# A minibinder for a plant tRNA ligase phosphodiesterase domain

The target is a tRNA ligase phosphodiesterase domain-containing protein from a flowering plant (Magnoliopsida).

Target sequence: MVIVPVVTHNEIKSLLPVIKQLCEKDPKIKAFFEDKDLQSKAHVTLAHKGAHGVAAVAKYGEYLKRDVPVGLTSLLFSDKVAALEASLGSVDGETISSKNEWPHVTIWTAPGVPPKEANTLPELVSEGKAIRINIIPAFTISGTLEFY

Starting design: SLSEDEEDERAWPKVEKWLRKNGLLPPGPEPDDPNAPPPEPPPAKNRTWNPEDFDGDPAAQALMRKILGQ

Co-folded model of the target and the binder:
Amino acid sequence: MVIVPVVTHNEIKSLLPVIKQLCEKDPKIKAFFEDKDLQSKAHVTLAHKGAHGVAAVAKYGEYLKRDVPVGLTSLLFSDKVAALEASLGSVDGETISSKNEWPHVTIWTAPGVPPKEANTLPELVSEGKAIRINIIPAFTISGTLEFY
Amino acid sequence: SLSEDEEDERAWPKVEKWLRKNGLLPPGPEPDDPNAPPPEPPPAKNRTWNPEDFDGDPAAQALMRKILGQ
């Protein structure tokens, strides 16, 4: 079993106003989300022991239980997965960074689709196989840094 | 002499066992997917530990202090 430092937000429903605003711009986006069961919790993974090593994970201990600002900058989705692009803020003047190249909050996956499928979204957007909608201004939430 | 990263990797099994025994890590296997939703977080737990829990293992003591922000 490994530690996974994450920034968690307990109520995905607090993100619905952002999704609703985006849906008002495009009926296809509204239709896409009307029948989806969104995940109940939101998280941004900062590091994973298997991918990044124990040392990288352990360094987040300094910020354990601290509130971390998270800016939600874009919605990306395909027929299999939807995620919000995340920009992590600062704690005590130190920017919290993720070891993942593309920090994000997964909000939906199709039945049987593993959560890691969200990592394909930036490439799928570049290939025209997924949609990116920018959130301007970025929607800020507060998460708590936890180990799992 | 080992690097700090190598010492952390060596010390991890003892520290992981202690964290799980004391309710600071959730039970169950590591998710293979770094983006998987985390399991239910454990309730806030006592973060107090005794260096004698890892007596004779300074690498484990150092890793514990790092993980707990001490």
């Amino acid at each position: 079993m490994v530690i996974v430092p994450v920034v968690t937000h307990n109520e995905i429903k607090s993100l619905l106003p952002v999704i609703k605003q985006l849906c008002e711009k495009d009926p296809k986006i509204k239709a896409f989300f009307e029948d989806k069961d969104l995940q109940s919790k939101a998280h941004v993974t900062l590091a994973h022991k298997g991918a990044h090593g124990v040392a990288a994970v352990a360094k987040y201990g300094e910020y354990l239980k601290r509130d971390v600002p998270v800016g939600l900058t874009s919605l990306l989705f395909s027929d299999k997965v939807a995620a919000l692009e995340a920009s992590l803020g600062s704690v005590d003047g130190e920017t919290i960074s993720s070891k993942n190249e593309w920090p994000h909050v997964t909000i939906w996956t199709a039945p049987g689709v593993p959560p890691k499928e969200a990592n394909t979204l930036p490439e799928l957007v570049s290939e025209g196989k997924a949609i990116r909608i920018n959130i301007i201004p970025a929607f800020t939430i507060s998460g708590t840094l936890e180990f799992y | 002499s080992l690097s700090e990263d190598e010492e952390d990797e060596r010390a991890w099994p003892k520290v992981e066992k202690w964290l799980r025994k004391n309710g600071l890590l959730p039970p169950g296997p590591e998710p293979d997917d770094p983006n998987a939703p985390p399991p239910e977080p454990p309730p806030a737990k006592n973060r107090t530990w005794n260096p004698e829990d890892f007596d004779g293992d300074p690498a484990a003591q150092a890793l514990m202090r790092k993980i707990l922000g001490q």

The starting design has 70 residues, with two helices joined by a long, proline-rich loop, and it takes up no reliable position on the target. All structures here are computed, and every outcome is judged from their modelled interfaces, with nothing measured. Substitutions always refer to the binder.

## The long loop and first helix

Trial 1, P41K, makes no predicted difference. It replaces a rigid loop proline with a flexible, positive lysine, but the binder's placement stays uncertain and the starting design is kept.

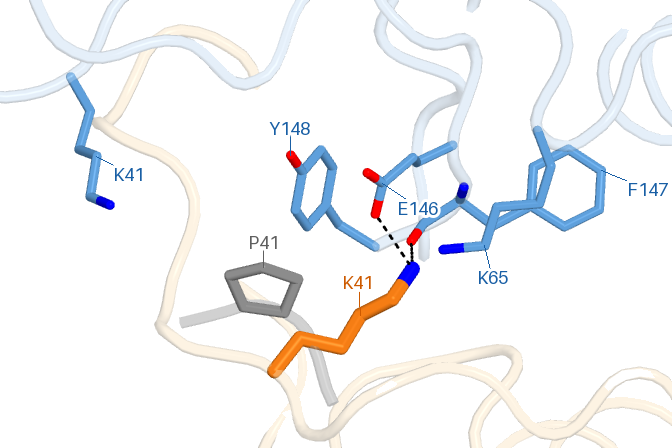
P41K near target Glu146, Phe147 and Tyr148, with the old side chain gray, the new one orange and target residues blue. In every panel, a dashed line is a polar contact in that particular model; the discussion ignores those that don't recur across predictions.

Trial 2, W12L+N35L, is a predicted loss. The first helix gives up a large aromatic ring and the loop a polar amide. Neither design docks reliably, so contacts cannot say which substitution matters.

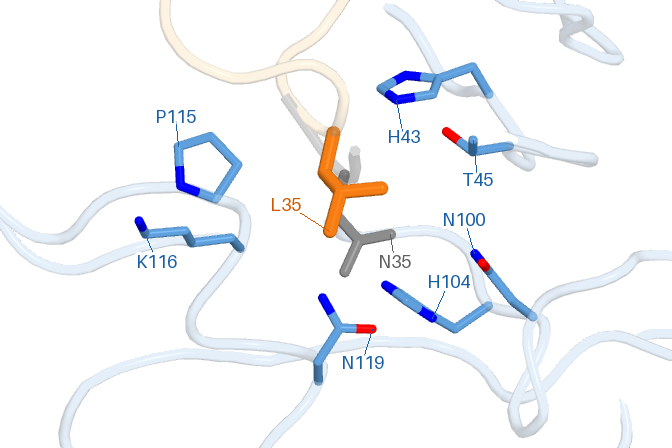
N35L with target His104, Pro115 and Lys116.

With D8Y, trial 3 leaves the prediction about level. An aromatic ring in place of an acid on the first helix does not settle the binder on the target.

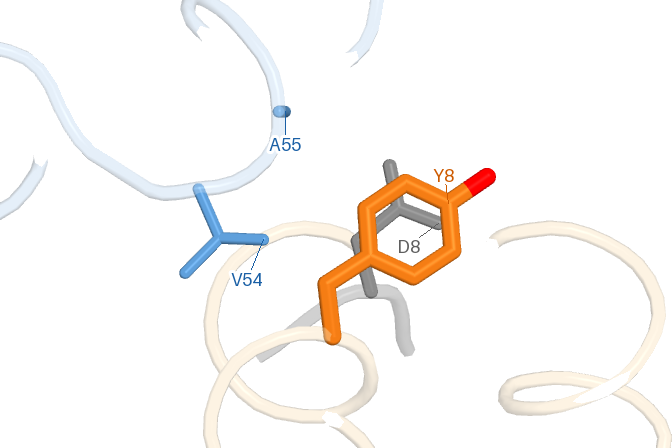
D8Y with target Val54 and Ala55.

## The second helix and other contact points

Trial 4, I67M, brings a predicted gain and becomes the best design so far. The binder now has a credible pose, with Met67 of the second helix resting against target Ala58 and Phe147. Unbranched, flexible methionine probably fits this hydrophobic patch more easily than isoleucine.

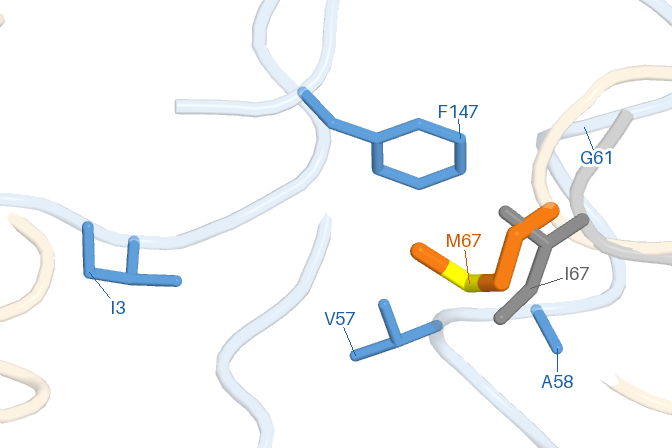
I67M with target Ala58 and Phe147.

In trial 5, P38L+K66R yields a predicted gain, and both substitutions are carried forward. Leu38 in the loop packs against target His43 and Tyr148, as proline did. Arg66 grazes target Ala58, Gly61 and Glu62 like the lysine before it, and also reaches Ala55. The backbone hydrogen bond to target His43 passes from binder Ala36 to Pro34, while binder Asp5 leaves target Ala55. The loop may be better seated, but neither substitution can be credited alone.

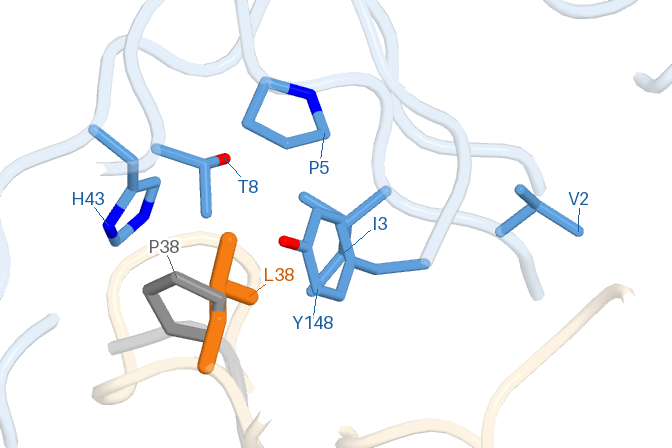
P38L with target Thr8, His43 and Tyr148.

Trial 6 tests E9Q, with no predicted change, and it is not kept. Glu9 in the first helix packs on target Val54 and hydrogen-bonds to its backbone, whereas Gln9 only brushes Gly53 and Val54. That bond seems dispensable here.

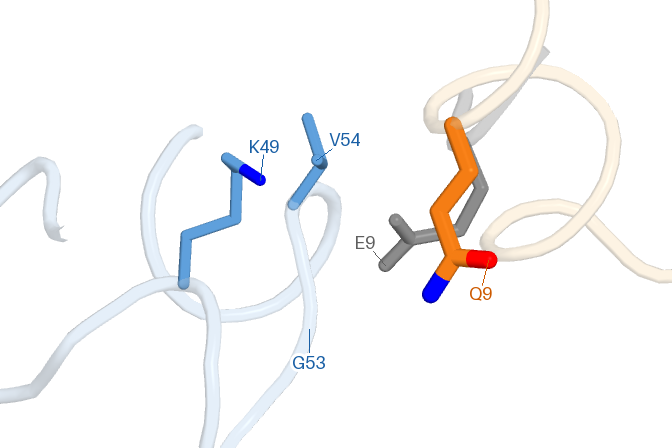
E9Q with target Lys49, Gly53 and Val54.

P26S+R66Q, in trial 7, gives a predicted loss. Ser26 retains proline's contact with target Tyr148 and adds hydrogen bonding to the Phe147 backbone, while Gln66 settles against target Ala58 and Lys59. Binder Pro39 gains a backbone bond to Tyr148, and binder Glu9 lets go of Val54. These contacts do not clearly explain the result, though losing loop rigidity or the positive charge near target Glu62 could contribute.

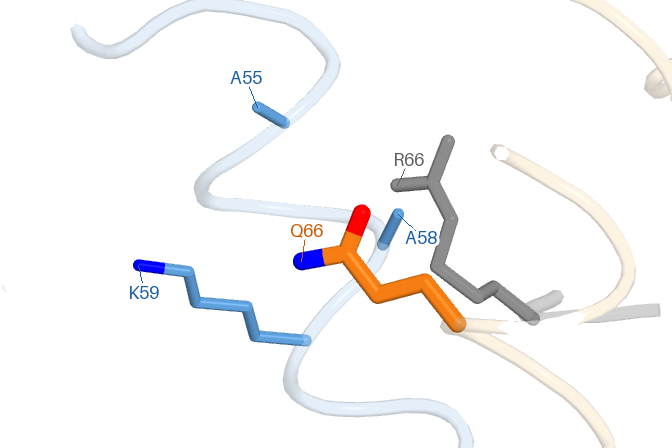
R66Q with target Ala55, Ala58 and Lys59.

For trial 8, R66K+M67P, the result is a large predicted loss. The binder no longer docks convincingly. Proline is the likelier cause, since it removes methionine's packing on target Ala58 and Phe147 and tends to disrupt helices, while Lys66 was compatible with a pose in trial 4.

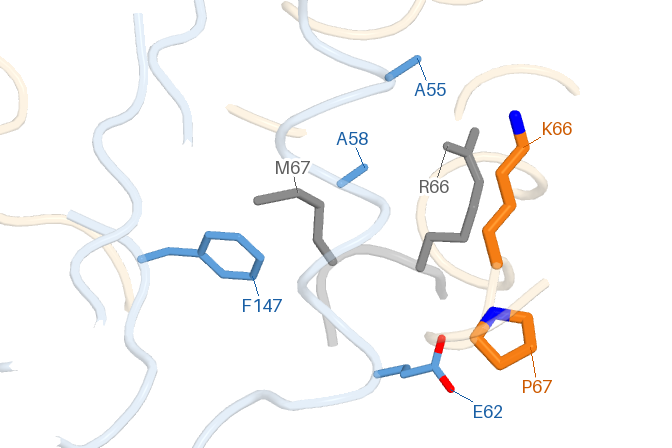
R66K+M67P laid onto the earlier design's pose, with target Ala58, Glu62 and Phe147.

## Along the loop and the helix ends

Trial 9 combines L25Y+D33E and produces a large predicted loss. In the best design so far, Leu25 lies against target Phe147 and Tyr148, while Asp33 packs on target Pro115 and Lys116 and hydrogen-bonds to the latter's backbone. The variant has no dependable pose. Both replacements are larger, and either might overfill its site.

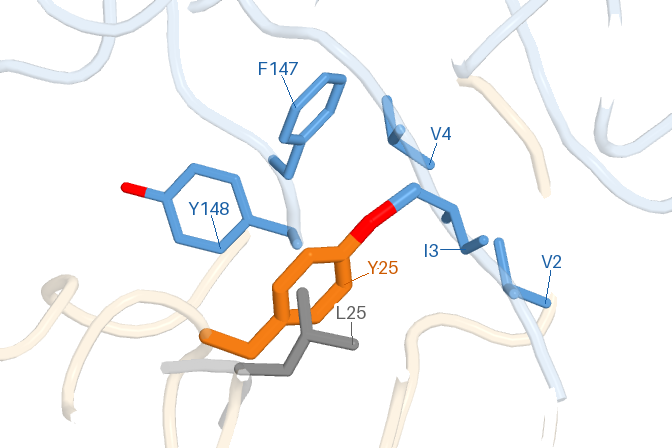
L25Y with target Ile3, Phe147 and Tyr148.

R20V, trial 10, is neutral in the prediction and is set aside. Arg20 in the first helix only skims target Met1, and valine makes no lasting contact, suggesting a peripheral position.

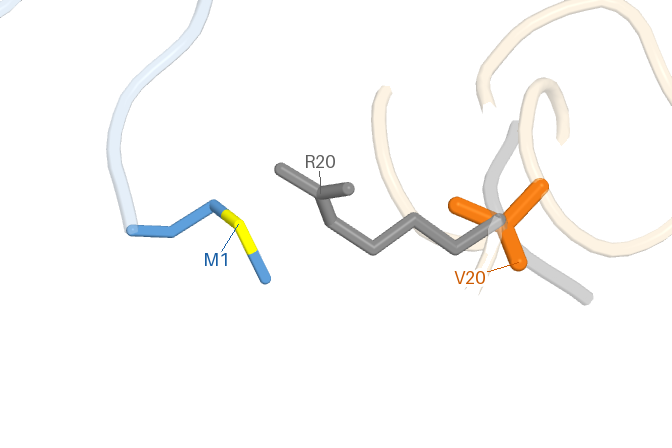
R20V with target Met1.

Trial 11, E30L, also leaves the prediction about the same and is not kept. Glu30 in the loop packs on target Met1 and Val2 and hydrogen-bonds to the Val2 backbone. Leu30 instead lies against target Val4 and Tyr148, where hydrophobic contact may offset the missing bond.

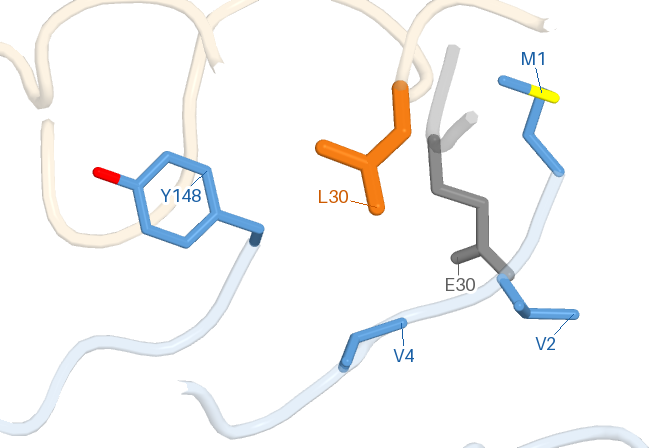
E30L with target Met1, Val2, Val4 and Tyr148, the old binder laid onto the new pose.

In trial 12, G69E causes a large predicted loss. Gly69, just beyond the second helix, lightly touches target Gly61 and Glu62, and with glutamate there the pose becomes unreliable. Repulsion from Glu62, crowding or the loss of glycine's backbone freedom could each be responsible.

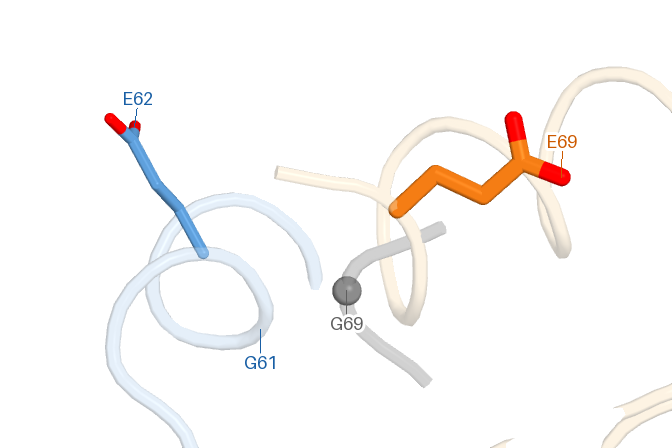
G69E with target Gly61 and Glu62.

Trial 13, L25N+P37D, comes out as a predicted loss. Asn25 keeps leucine's partners, target Phe147 and Tyr148, and adds a hydrogen bond to the Phe147 backbone. Asp37 packs on target Pro115, which proline only grazed along with Gln39. Binder Leu19 gains contact with target Ile3, but binder Pro34 loses its bond to His43 and binder Asn35 leaves Pro115. A polar amide may suit the aromatic patch less well than leucine, or the loop may miss proline's stiffness.

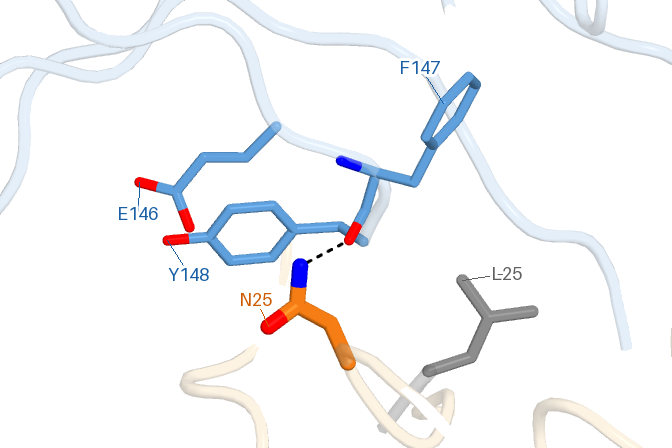
L25N with target Glu146, Phe147 and Tyr148.

Trial 14 applies M67I, and a large predicted loss follows. Ile67 still touches target Ala58 and Phe147, and binder Glu30 loses its bond to target Val2, which trial 11 suggests is replaceable. The contacts hardly account for so big a drop, but the result agrees with trial 4 that methionine is favored here, perhaps for its shape.

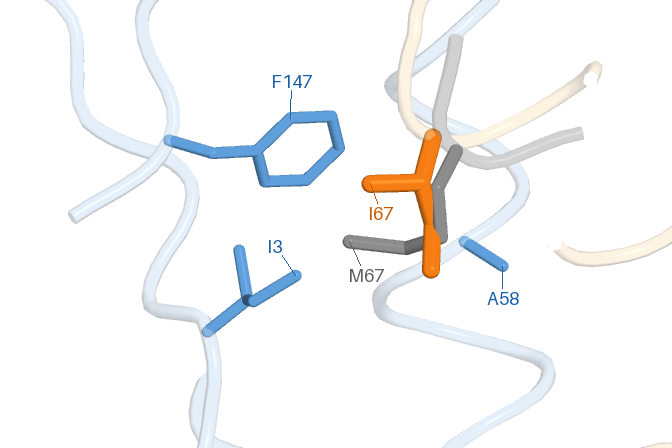
M67I with target Ile3, Ala58 and Phe147.

## The loop from residue 34 to 41

With P34R in trial 15, the prediction holds roughly steady, and proline stays. Pro34 packs on target His48 and bonds through its backbone to His43 and Thr45, whereas Arg34 has no consistent partner. Binder Asp33 also releases target Lys116, while binder Pro42 gains a backbone bond to target Lys65. The loop appears able to trade one attachment for another.

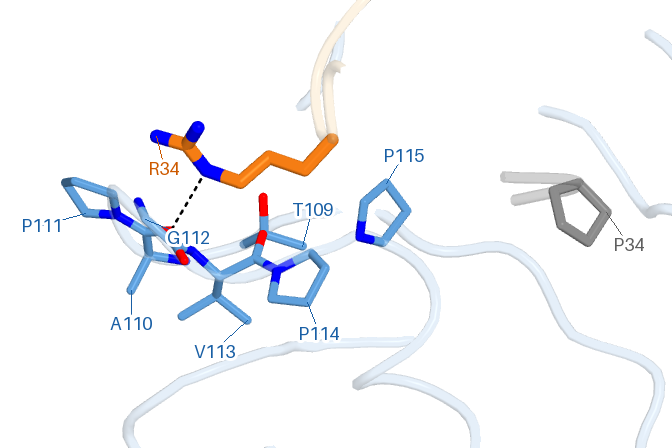
P34R with target Thr109 through Pro115, the old binder laid onto the new pose.

Trial 16 returns to P41K and delivers a large predicted gain, making it the best design so far. Pro41 simply packed on target Tyr148. Binder Lys41 keeps that contact, forms a salt bridge with target Glu146 and hydrogen-bonds to the Phe147 backbone. Lysine suits this strand, offering a hydrocarbon stem to the ring and a positive tip to the acid. The same substitution did nothing in trial 1, so it probably needs a binder that is already seated.

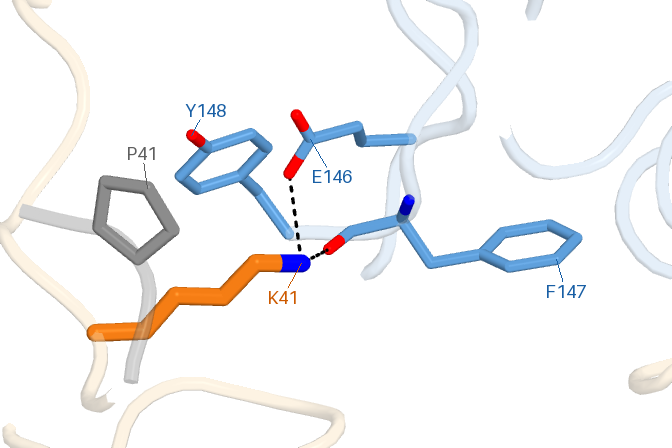
P41K with target Glu146, Phe147 and Tyr148.

Trial 17, L38E, registers a predicted loss. Leu38 packs on target Thr8, His43 and Tyr148. Glu38 keeps Tyr148, touches the target's Lys41 and hydrogen-bonds to His43, but gives up Thr8, and binder Pro34 loses its own bond to His43. Placing a charge in a site that accommodates nonpolar proline and leucine likely costs more than the new bond returns.

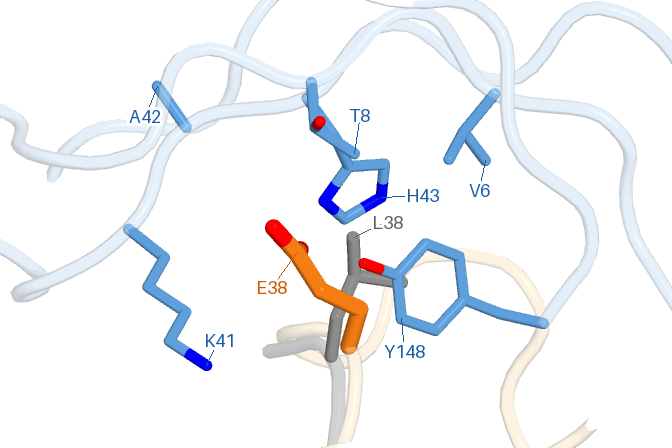
L38E with target Thr8, Lys41, His43 and Tyr148.

## The assembled interface

The best design overall comes from trial 16 and carries P38L+P41K+K66R+I67M. It shows a large predicted gain over the start and has a confidently modelled interface.

Final design: SLSEDEEDERAWPKVEKWLRKNGLLPPGPEPDDPNAPLPEKPPAKNRTWNPEDFDGDPAAQALMRRMLGQ

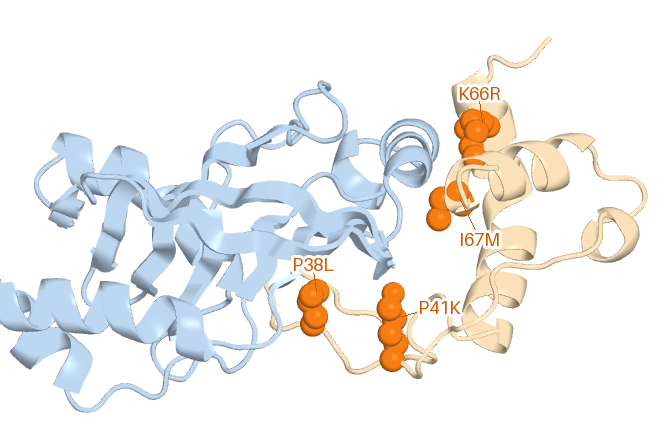
The whole final complex, with the target pale blue, the binder pale orange and side chains that differ from the start as orange spheres.

## What this target wants

The predictions favor a binder that gathers around target Glu146, Phe147 and Tyr148. The clearest preferences are methionine at binder position 67, against Ala58 and Phe147, and, once the binder is seated, lysine at 41 to pair with Glu146. A nonpolar residue is favored at 38, between target Thr8, His43 and Tyr148. Leu25, Pro26, Asp33 and Arg66 are worth retaining, though they were changed only in pairs.

In the final model, binder Asp8, Glu9, Trp12 and Leu63 also surround target Val54, with Glu9 forming a salt bridge to Lys49, and binder residues 33, 35 and 36 cover target Pro115. Binder positions 9, 20, 30 and 34 tolerate the replacements tried.

The predictions disfavor isoleucine and probably proline at 67, and glutamate at 38 or 69. They also caution against chasing hydrogen bonds alone, since several variants that add one are still predicted losses.